Student: A leucine in the target's long terminal loop sits in a cradle of binder side chains. The target is the N-terminal SAM-like domain of a Thiothrix phage integrase.

Its sequence is: MNIKSLLERSVPGAKSTLNAHLKRATQLAQAIHAHYPCKTPYQWQAKHLRWYLETQTSSLANATRYDYWRTCRAVADALGKWPDWEPHLRGDWNHHPTRGLGGRPPKLTNRQKKH

The starting minibinder is: EASVRVRPGKGIDEGFYFVYKKGKFKREASIYFKNGKLYMDVYDGDDGREYLLTLDQVIDVIEDLLEIRAEVPKSKHKNLNLLINALIDYLKKQ

Modelled complex:
Amino acid sequence: MNIKSLLERSVPGAKSTLNAHLKRATQLAQAIHAHYPCKTPYQWQAKHLRWYLETQTSSLANATRYDYWRTCRAVADALGKWPDWEPHLRGDWNHHPTRGLGGRPPKLTNRQKKH
Amino acid sequence: EASVRVRPGKGIDEGFYFVYKKGKFKREASIYFKNGKLYMDVYDGDDGREYLLTLDQVIDVIEDLLEIRAEVPKSKHKNLNLLINALIDYLKKQ
């Protein structure tokens, strides 16, 4: 199963969002295949995605690096690996360059009031 | 019916992966220690937002986790307690 089929099954949202992920995922799959000779995403580990983020996006604009991290999340999520891989995929790229750090985080439960 | 999954993780930073679901509500997040501070990355679809937690916000997170613990079976408590205790330990060092 190729990267297109994996993402088409799994990525929620608008078709344009899916197409952007497919373009970026194709580029990262080609680079990983050339560097690690992994032919399918099912052979990937967190280190392959981290290698791409560290080495293949380092010259790109911060917003573009963030978009690649979003694609890495989509791929990891489609593979069922996001919980295992997310601790290894943090870096200079995993927060939006213009949003900065958030202020007040949302509640973890739907029940907001305590008293 | 409510469900929770907590997974301790070791990567670049030590932390926890967290998912809570109840009805239509879903919260997916990571809570991790970086440079002596606590962060929470809240996921929404293919996106995420990172927050630096103030001490009051860490207390709020603990309160939320205790509410979740009361709603879920004891089989889900082990890793949830690891997360709660890690946050309490963080507060004690402040």
């Amino acid at each position: 199963m190729n990267i297109k089929s994996l993402l088409e099954r799994s990525v929620p949202g608008a078709k344009s969002t899916l197409n952007a992920h497919l373009k970026r995922a194709t580029q990262l799959a080609q680079a990983i295949h050339a560097h690690y000779p992994c032919k399918t995403p099912y052979q990937w580990q967190a280190k392959h995605l981290r290698w791409y983020l560290e080495t293949q996006t380092s010259s790109l604009a911060n917003a573009t690096r963030y978009d690649y991290w979003r694609t890495c999340r989509a791929v990891a999520d489609a593979l069922g690996k996001w919980p295992d891989w997310e601790p290894h995929l943090r870096g200079d790229w995993n927060h939006h360059p213009t949003r900065g750090l958030g202020g007040r985080p949302p509640k973890l439960t739907n029940r907001q009031k305590k008293h | 019916e409510a469900s929770v999954r907590v997974r301790p993780g070791k990567g670049i930073d030590e932390g926890f992966y967290f998912v809570y679901k109840k009805g239509k509500f879903k919260r997916e997040a990571s809570i991790y220690f970086k440079n002596g501070k606590l962060y929470m990355d809240v996921y929404d679809g293919d996106d995420g937002r990172e927050y630096l937690l103030t001490l009051d916000q860490v207390i709020d997170v603990i309160e939320d986790l205790l509410e979740i613990r009361a709603e879920v079976p004891k089989s889900k408590h082990k890793n949830l307690n690891l997360l709660i205790n890690a946050l309490i330990d963080y507060l004690k060092k402040q």

What holds that leucine?

Tutor: Target L108 lies against binder residues including F18, M40, L65 and I68. These structures, and every change in binding, are a model's predictions rather than observations.

Student: Binder R49, on strand 5, only grazes target R99 through G102. What does R49E do?

Tutor: Predicted affinity is essentially unchanged. E49 just brushes target G102, so the position probably contributes little in this pose. The starting design remains the current lead.

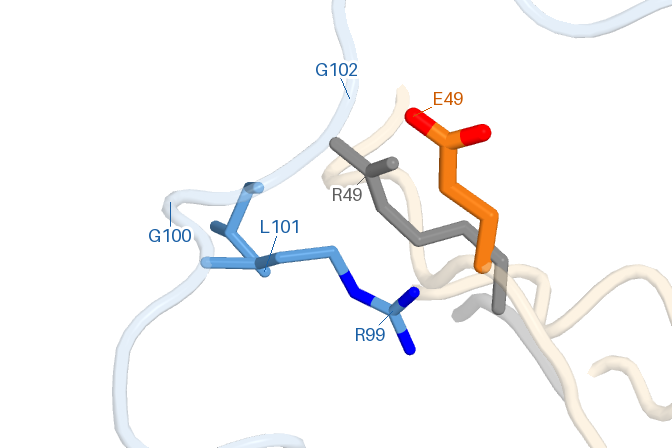
R49E is shown with the old side chain gray, the new one orange and target R99 through G102 blue. Throughout, dashed lines are the polar contacts of just the one model drawn; the text goes by what most predictions agree on, which may be fewer bonds.

Student: What about G9H/E71L? Binder G9, on strand 1, hardly reaches target P87, and helical E71 forms a salt bridge with target R111.

Tutor: This mutant is predicted to strengthen binding and becomes the current lead. H9 rests against target P87, while L71 makes no lasting contact. A ring covering proline is a plausible gain, but neither substitution can take sole credit.

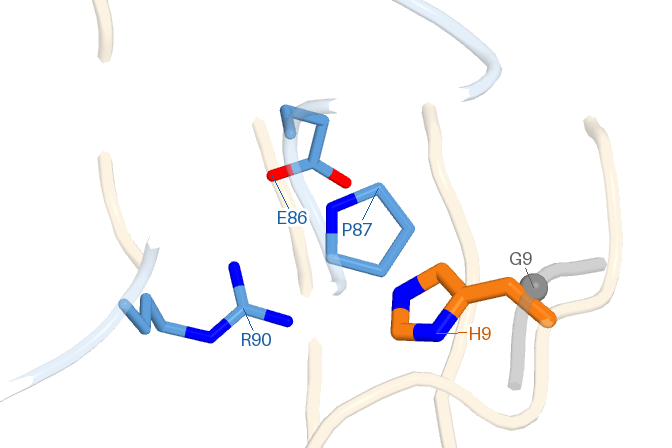
G9H appears beside target E86, P87 and R90.

Student: Binder loop residue D46 hydrogen-bonds to target H21 and pairs with target R70. How does D46Y fare?

Tutor: Predicted affinity decreases sharply. Y46 instead meets target R73 and D77, and binder E50 loses its backbone bond to target G102. The ring may be too bulky for aspartate's niche.

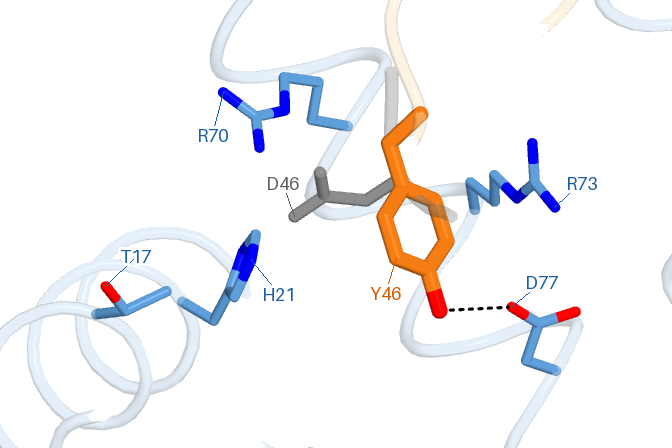
D46Y is drawn with target H21, R70, R73 and D77.

Student: And Y51L/D64Q? Binder Y51, on strand 5, lies along target G102 through P106. Helical D64 pairs with target K107 and bonds to the backbone of target L108.

Tutor: It is predicted to impair binding severely. No reliable pose emerges, so I can only infer that the broad ring, the negative charge or both are missed.

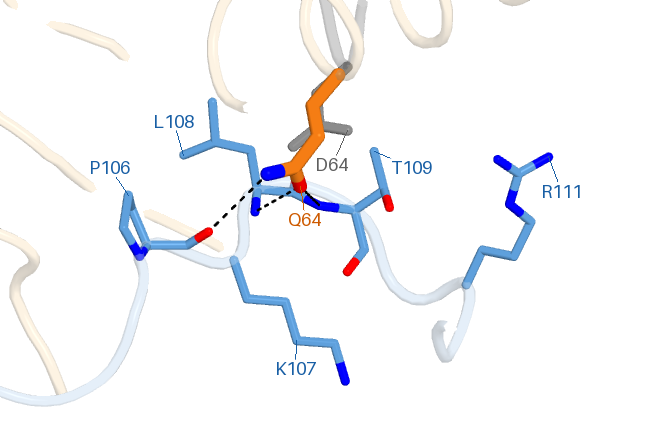
D64Q is shown near target K107, L108 and T109.

Student: Binder F25, on strand 3, covers target L108 through N110, and D46 holds target H21 and R70. What happens with F25Q/D46T?

Tutor: It is predicted to be harmless but no improvement, so the current lead stays. Q25 makes little contact, while T46 nestles against target H21, R73 and A74 and hydrogen-bonds to R70. A small polar residue may suffice at 46, though the substitutions could offset each other.

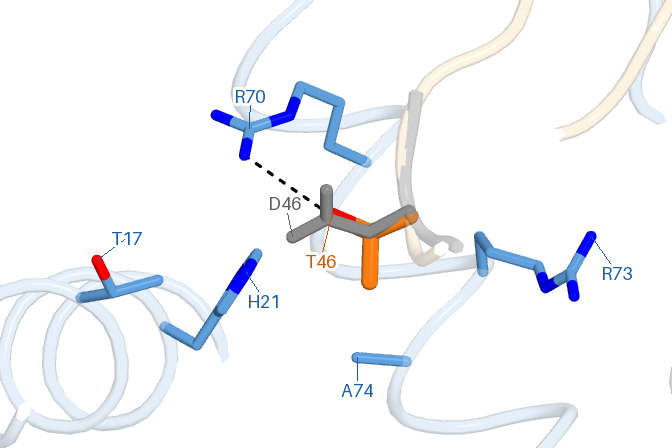
D46T sits among target H21, R70, R73 and A74.

Student: What of Y20L/I68Y? Binder Y20, on strand 2, touches target T109, and helical I68 touches target L108 and T109.

Tutor: It is predicted to weaken binding greatly. Both new residues contact target L108, and Y68 bonds to its backbone, but binder strand 5 loses contacts with target G102. Repacking around the leucine may displace the loop.

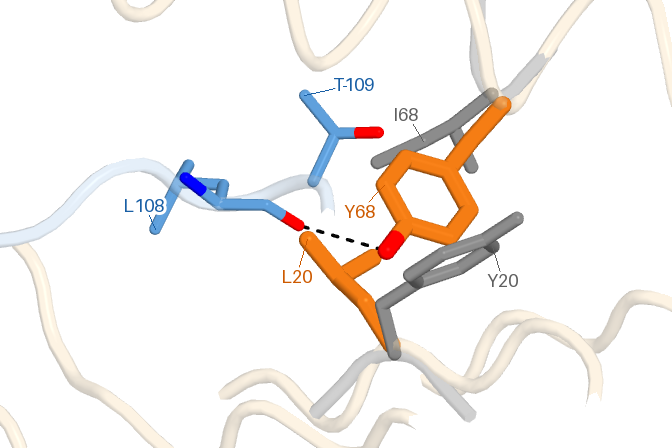
Y20L and I68Y appear with target L108 and T109.

Student: Binder loop residue I12 touches target R50 and H88, with a backbone bond to target P87. What does I12F do?

Tutor: Predicted affinity increases, making this the current lead. F12 lies across target R90, G91 and D92. Binder H9 and D13 also reach R90, and binder R5 pairs with target D84. The flat ring probably suits the exposed backbone around that glycine.

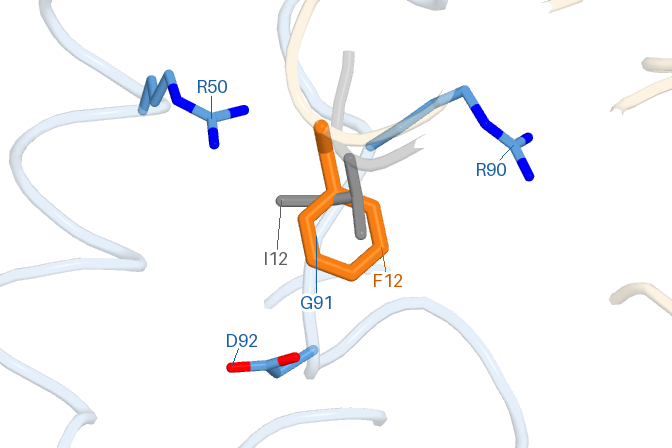
I12F is shown with target R50, R90, G91 and D92, the old binder overlaid on the new pose.

Student: And R5P/F18Q? Binder R5, on strand 1, contacts target P83 and D84, while F18, on strand 2, meets target L108.

Tutor: It is predicted to be very harmful, and no dependable complex is modelled. Proline could disrupt the strand, and glutamine could spoil the leucine's nonpolar cradle.

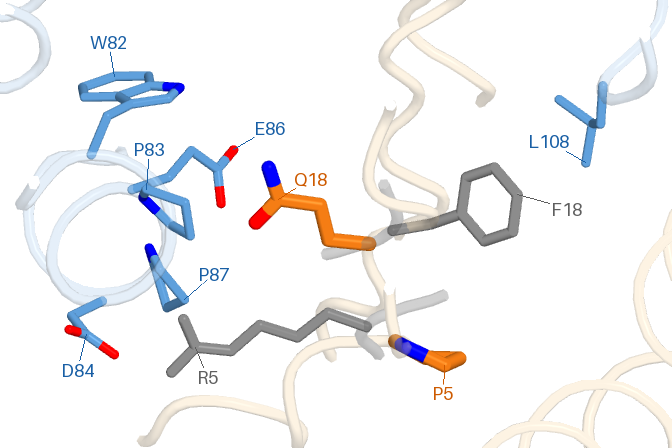
R5P and F18Q are overlaid on the earlier pose, with target P83, D84 and L108.

Student: Binder M40, on strand 4, touches target P105 and L108. D47, on strand 5, bonds to target Y66 and R99. How does M40K/D47E do?

Tutor: Predicted affinity decreases steeply. K40 bonds to the backbone of target P106 but leaves L108, and E47 switches to target R70. Charge in a greasy patch, or an overlong acid, may be responsible.

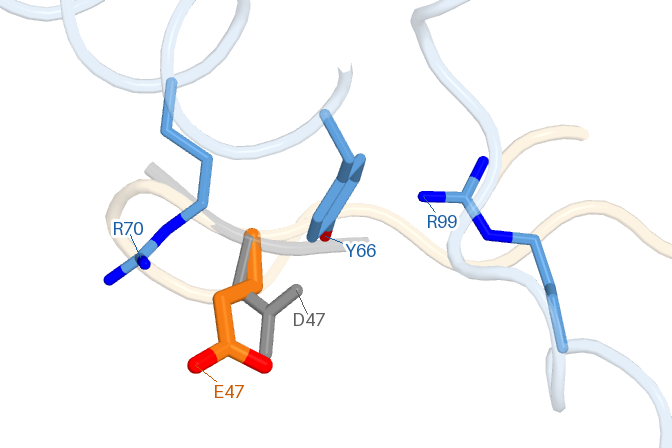
D47E is drawn with target Y66, R70 and R99.

Student: What about H9G/F12I? Binder H9 touches target P87 and R90, and F12 covers target R90 through D92.

Tutor: This reversion is predicted to weaken binding markedly. G9 scarcely reaches target P87, I12 returns to target R50, and binder R5 loses its salt bridge. L71 is still present, suggesting that the ring-bearing pair matters.

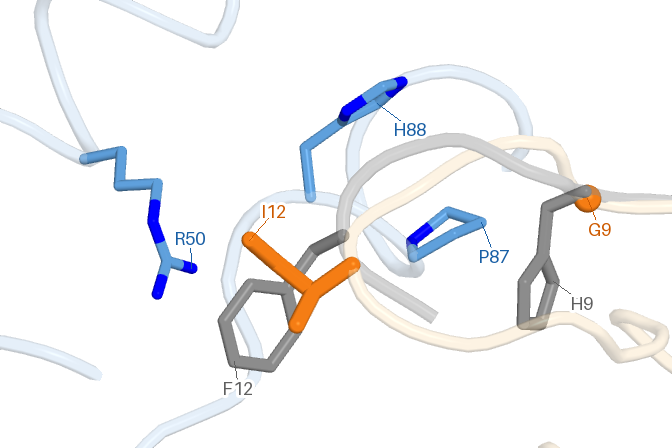
H9G and F12I appear with target R50, P87 and H88, the old binder overlaid on the new pose.

Student: Binder D41, on strand 4, pairs with target R90 and bonds to target H95. Loop residue L53 touches target P105. What comes of D41S/L53Y?

Tutor: It is predicted to impair binding heavily. Y53 still meets P105 and S41 still bonds to H95, but the R90 salt bridge disappears. That loss is a likely cause, though tyrosine may contribute.

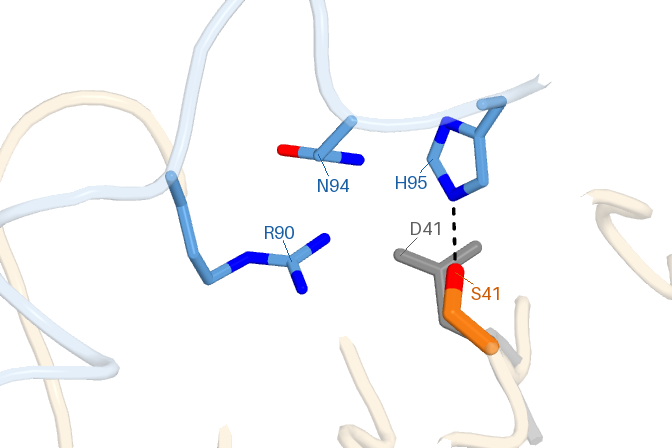
D41S is shown beside target R90, N94 and H95.

Student: And Y17F/E50I? Binder Y17, on strand 2, touches target P83 and E86. E50, on strand 5, touches target H95 and L101 and shares a backbone bond with target G102.

Tutor: Predicted affinity decreases. F17 contacts target W82 and P83, while I50 adds target N94 but loses the backbone bond. Binder R5 also releases target D84. The greasier side chains apparently cannot repay those polar losses.

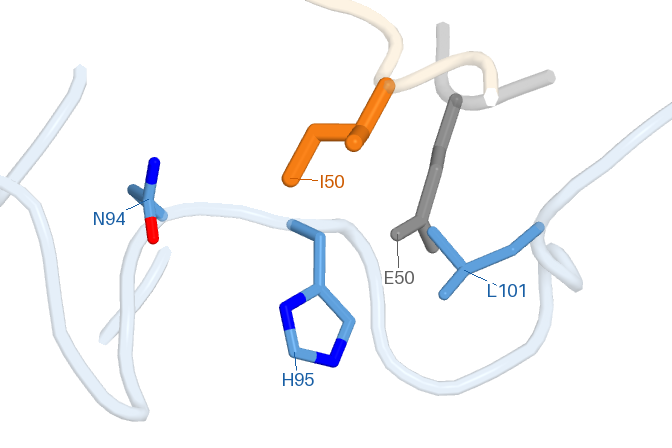
E50I appears with target N94, H95 and L101.

Student: What does Y20S/Y51L do, given that binder Y20 touches target T109 and Y51 lines target G102 through P106?

Tutor: It is predicted to be highly harmful, with no trustworthy pose. Both mutants containing Y51L behave this way, which implicates that tyrosine without isolating it.

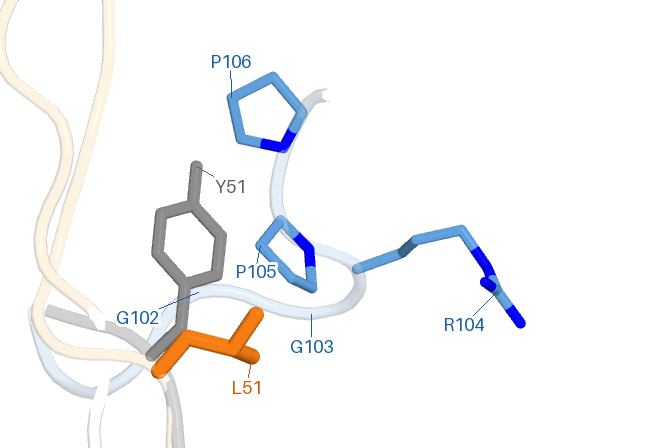
Y51L is overlaid on the earlier pose beside target G102 through P106.

Student: Binder E28, on strand 3, pairs with target R73 and bonds to target W82, while D41 holds target R90 and H95. What about E28V/D41T?

Tutor: Predicted affinity decreases substantially. Neither new residue keeps a stable target contact, which suggests that these arginines favor acidic partners.

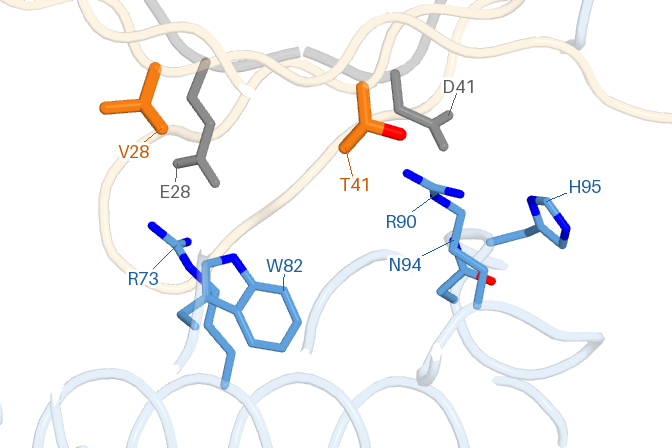
E28V and D41T are drawn with target R73, W82, R90 and H95.

Student: Binder R27, on strand 3, lies against target P106 and L108 and bonds to the backbone of target K107. How does R27F fare?

Tutor: It is predicted to weaken binding. F27 touches the same residues but cannot donate that hydrogen bond, which probably explains part of the loss.

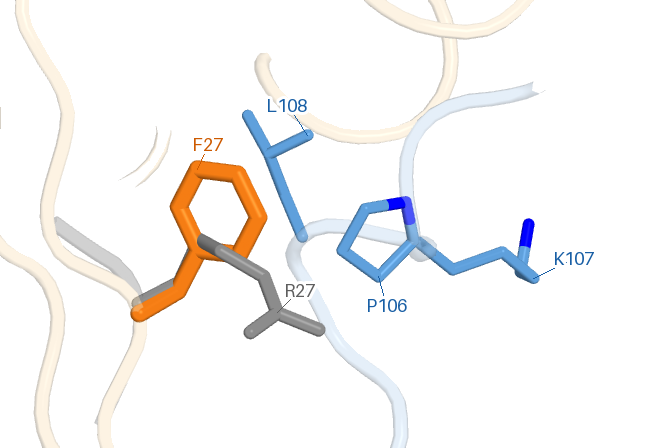
R27F is shown with target P106, K107 and L108.

Student: And F25K/R49E? Binder F25 covers target L108 through N110. R49 now touches target R99 and G102 and bonds to the backbone of target G100 and L101.

Tutor: It is predicted to impair binding strongly. K25 only skims target N110 and R111, while E49 trades the backbone bonds for a salt bridge with target R99. R49E is neutral in the starting design, so either lysine is costly near this basic loop or R49 now matters more.

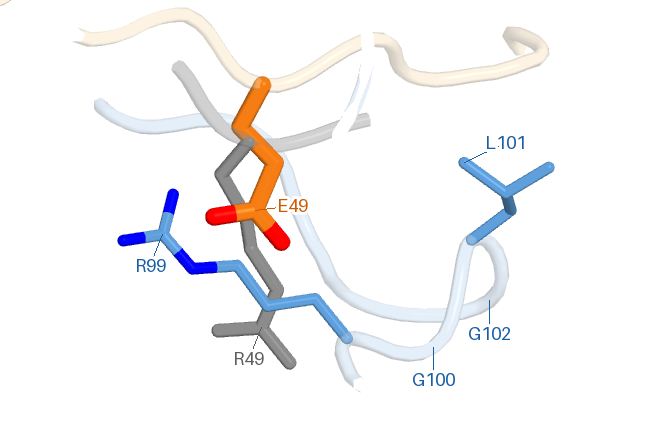
R49E appears alongside target R99 through G102.

Student: What of F25D/E67T? It replaces that same binder ring, plus helical E67, which hardly meets target T109 and R111.

Tutor: It is predicted to be harmful. T67 rests on target T109, but D25 merely grazes target R111 and K113. Lost ring contacts alone do not explain this, since the mutant containing F25Q is tolerated.

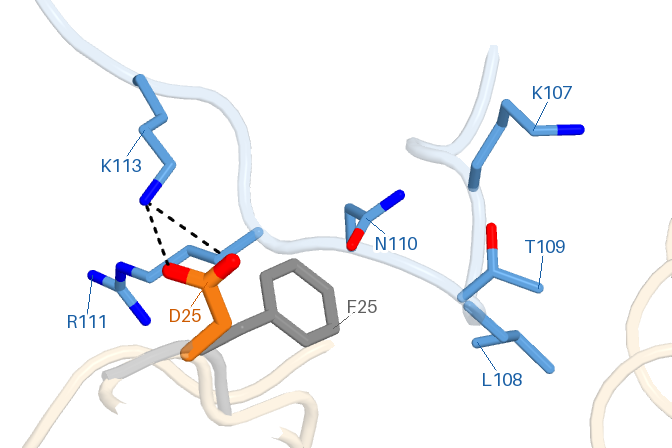
F25D is drawn with target L108, T109, N110, R111 and K113.

Student: Which design comes out best overall?

Tutor: The one carrying G9H/I12F/E71L, which is predicted to improve binding greatly over the start.

Its sequence is: EASVRVRPHKGFDEGFYFVYKKGKFKREASIYFKNGKLYMDVYDGDDGREYLLTLDQVIDVIEDLLEIRALVPKSKHKNLNLLINALIDYLKKQ

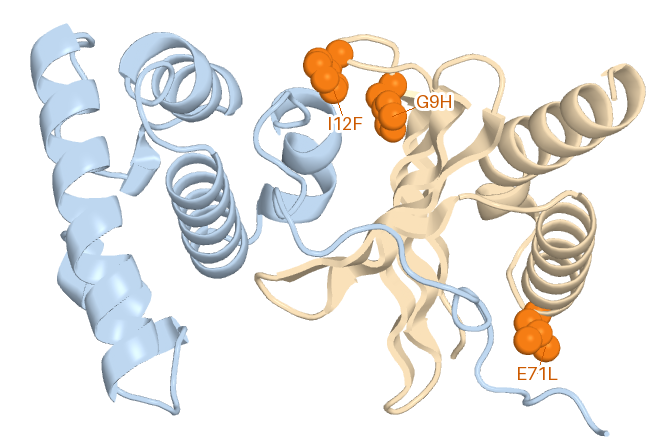
The whole complex shows the target in pale blue, the binder in pale orange and the substituted side chains as orange spheres.

Student: What does this target want from a binder?

Tutor: The predictions favor rings at binder positions 9 and 12, against target P87 and R90 through D92. They favor acids at 28, 41 and 47, facing target R73, R90 and R99, and a small polar residue at 46 beside target R70. Along the target's terminal loop, they favor binder Y51's broad ring, hydrogen bonds from binder R27 and D64, and nonpolar F18, M40 and I68 around target L108.

They disfavor bulk at binder position 46, phenylalanine at 27, charge at 25 or 40, and removing the acid at 41. Much of this rests on paired substitutions, so most single-position preferences remain inferences.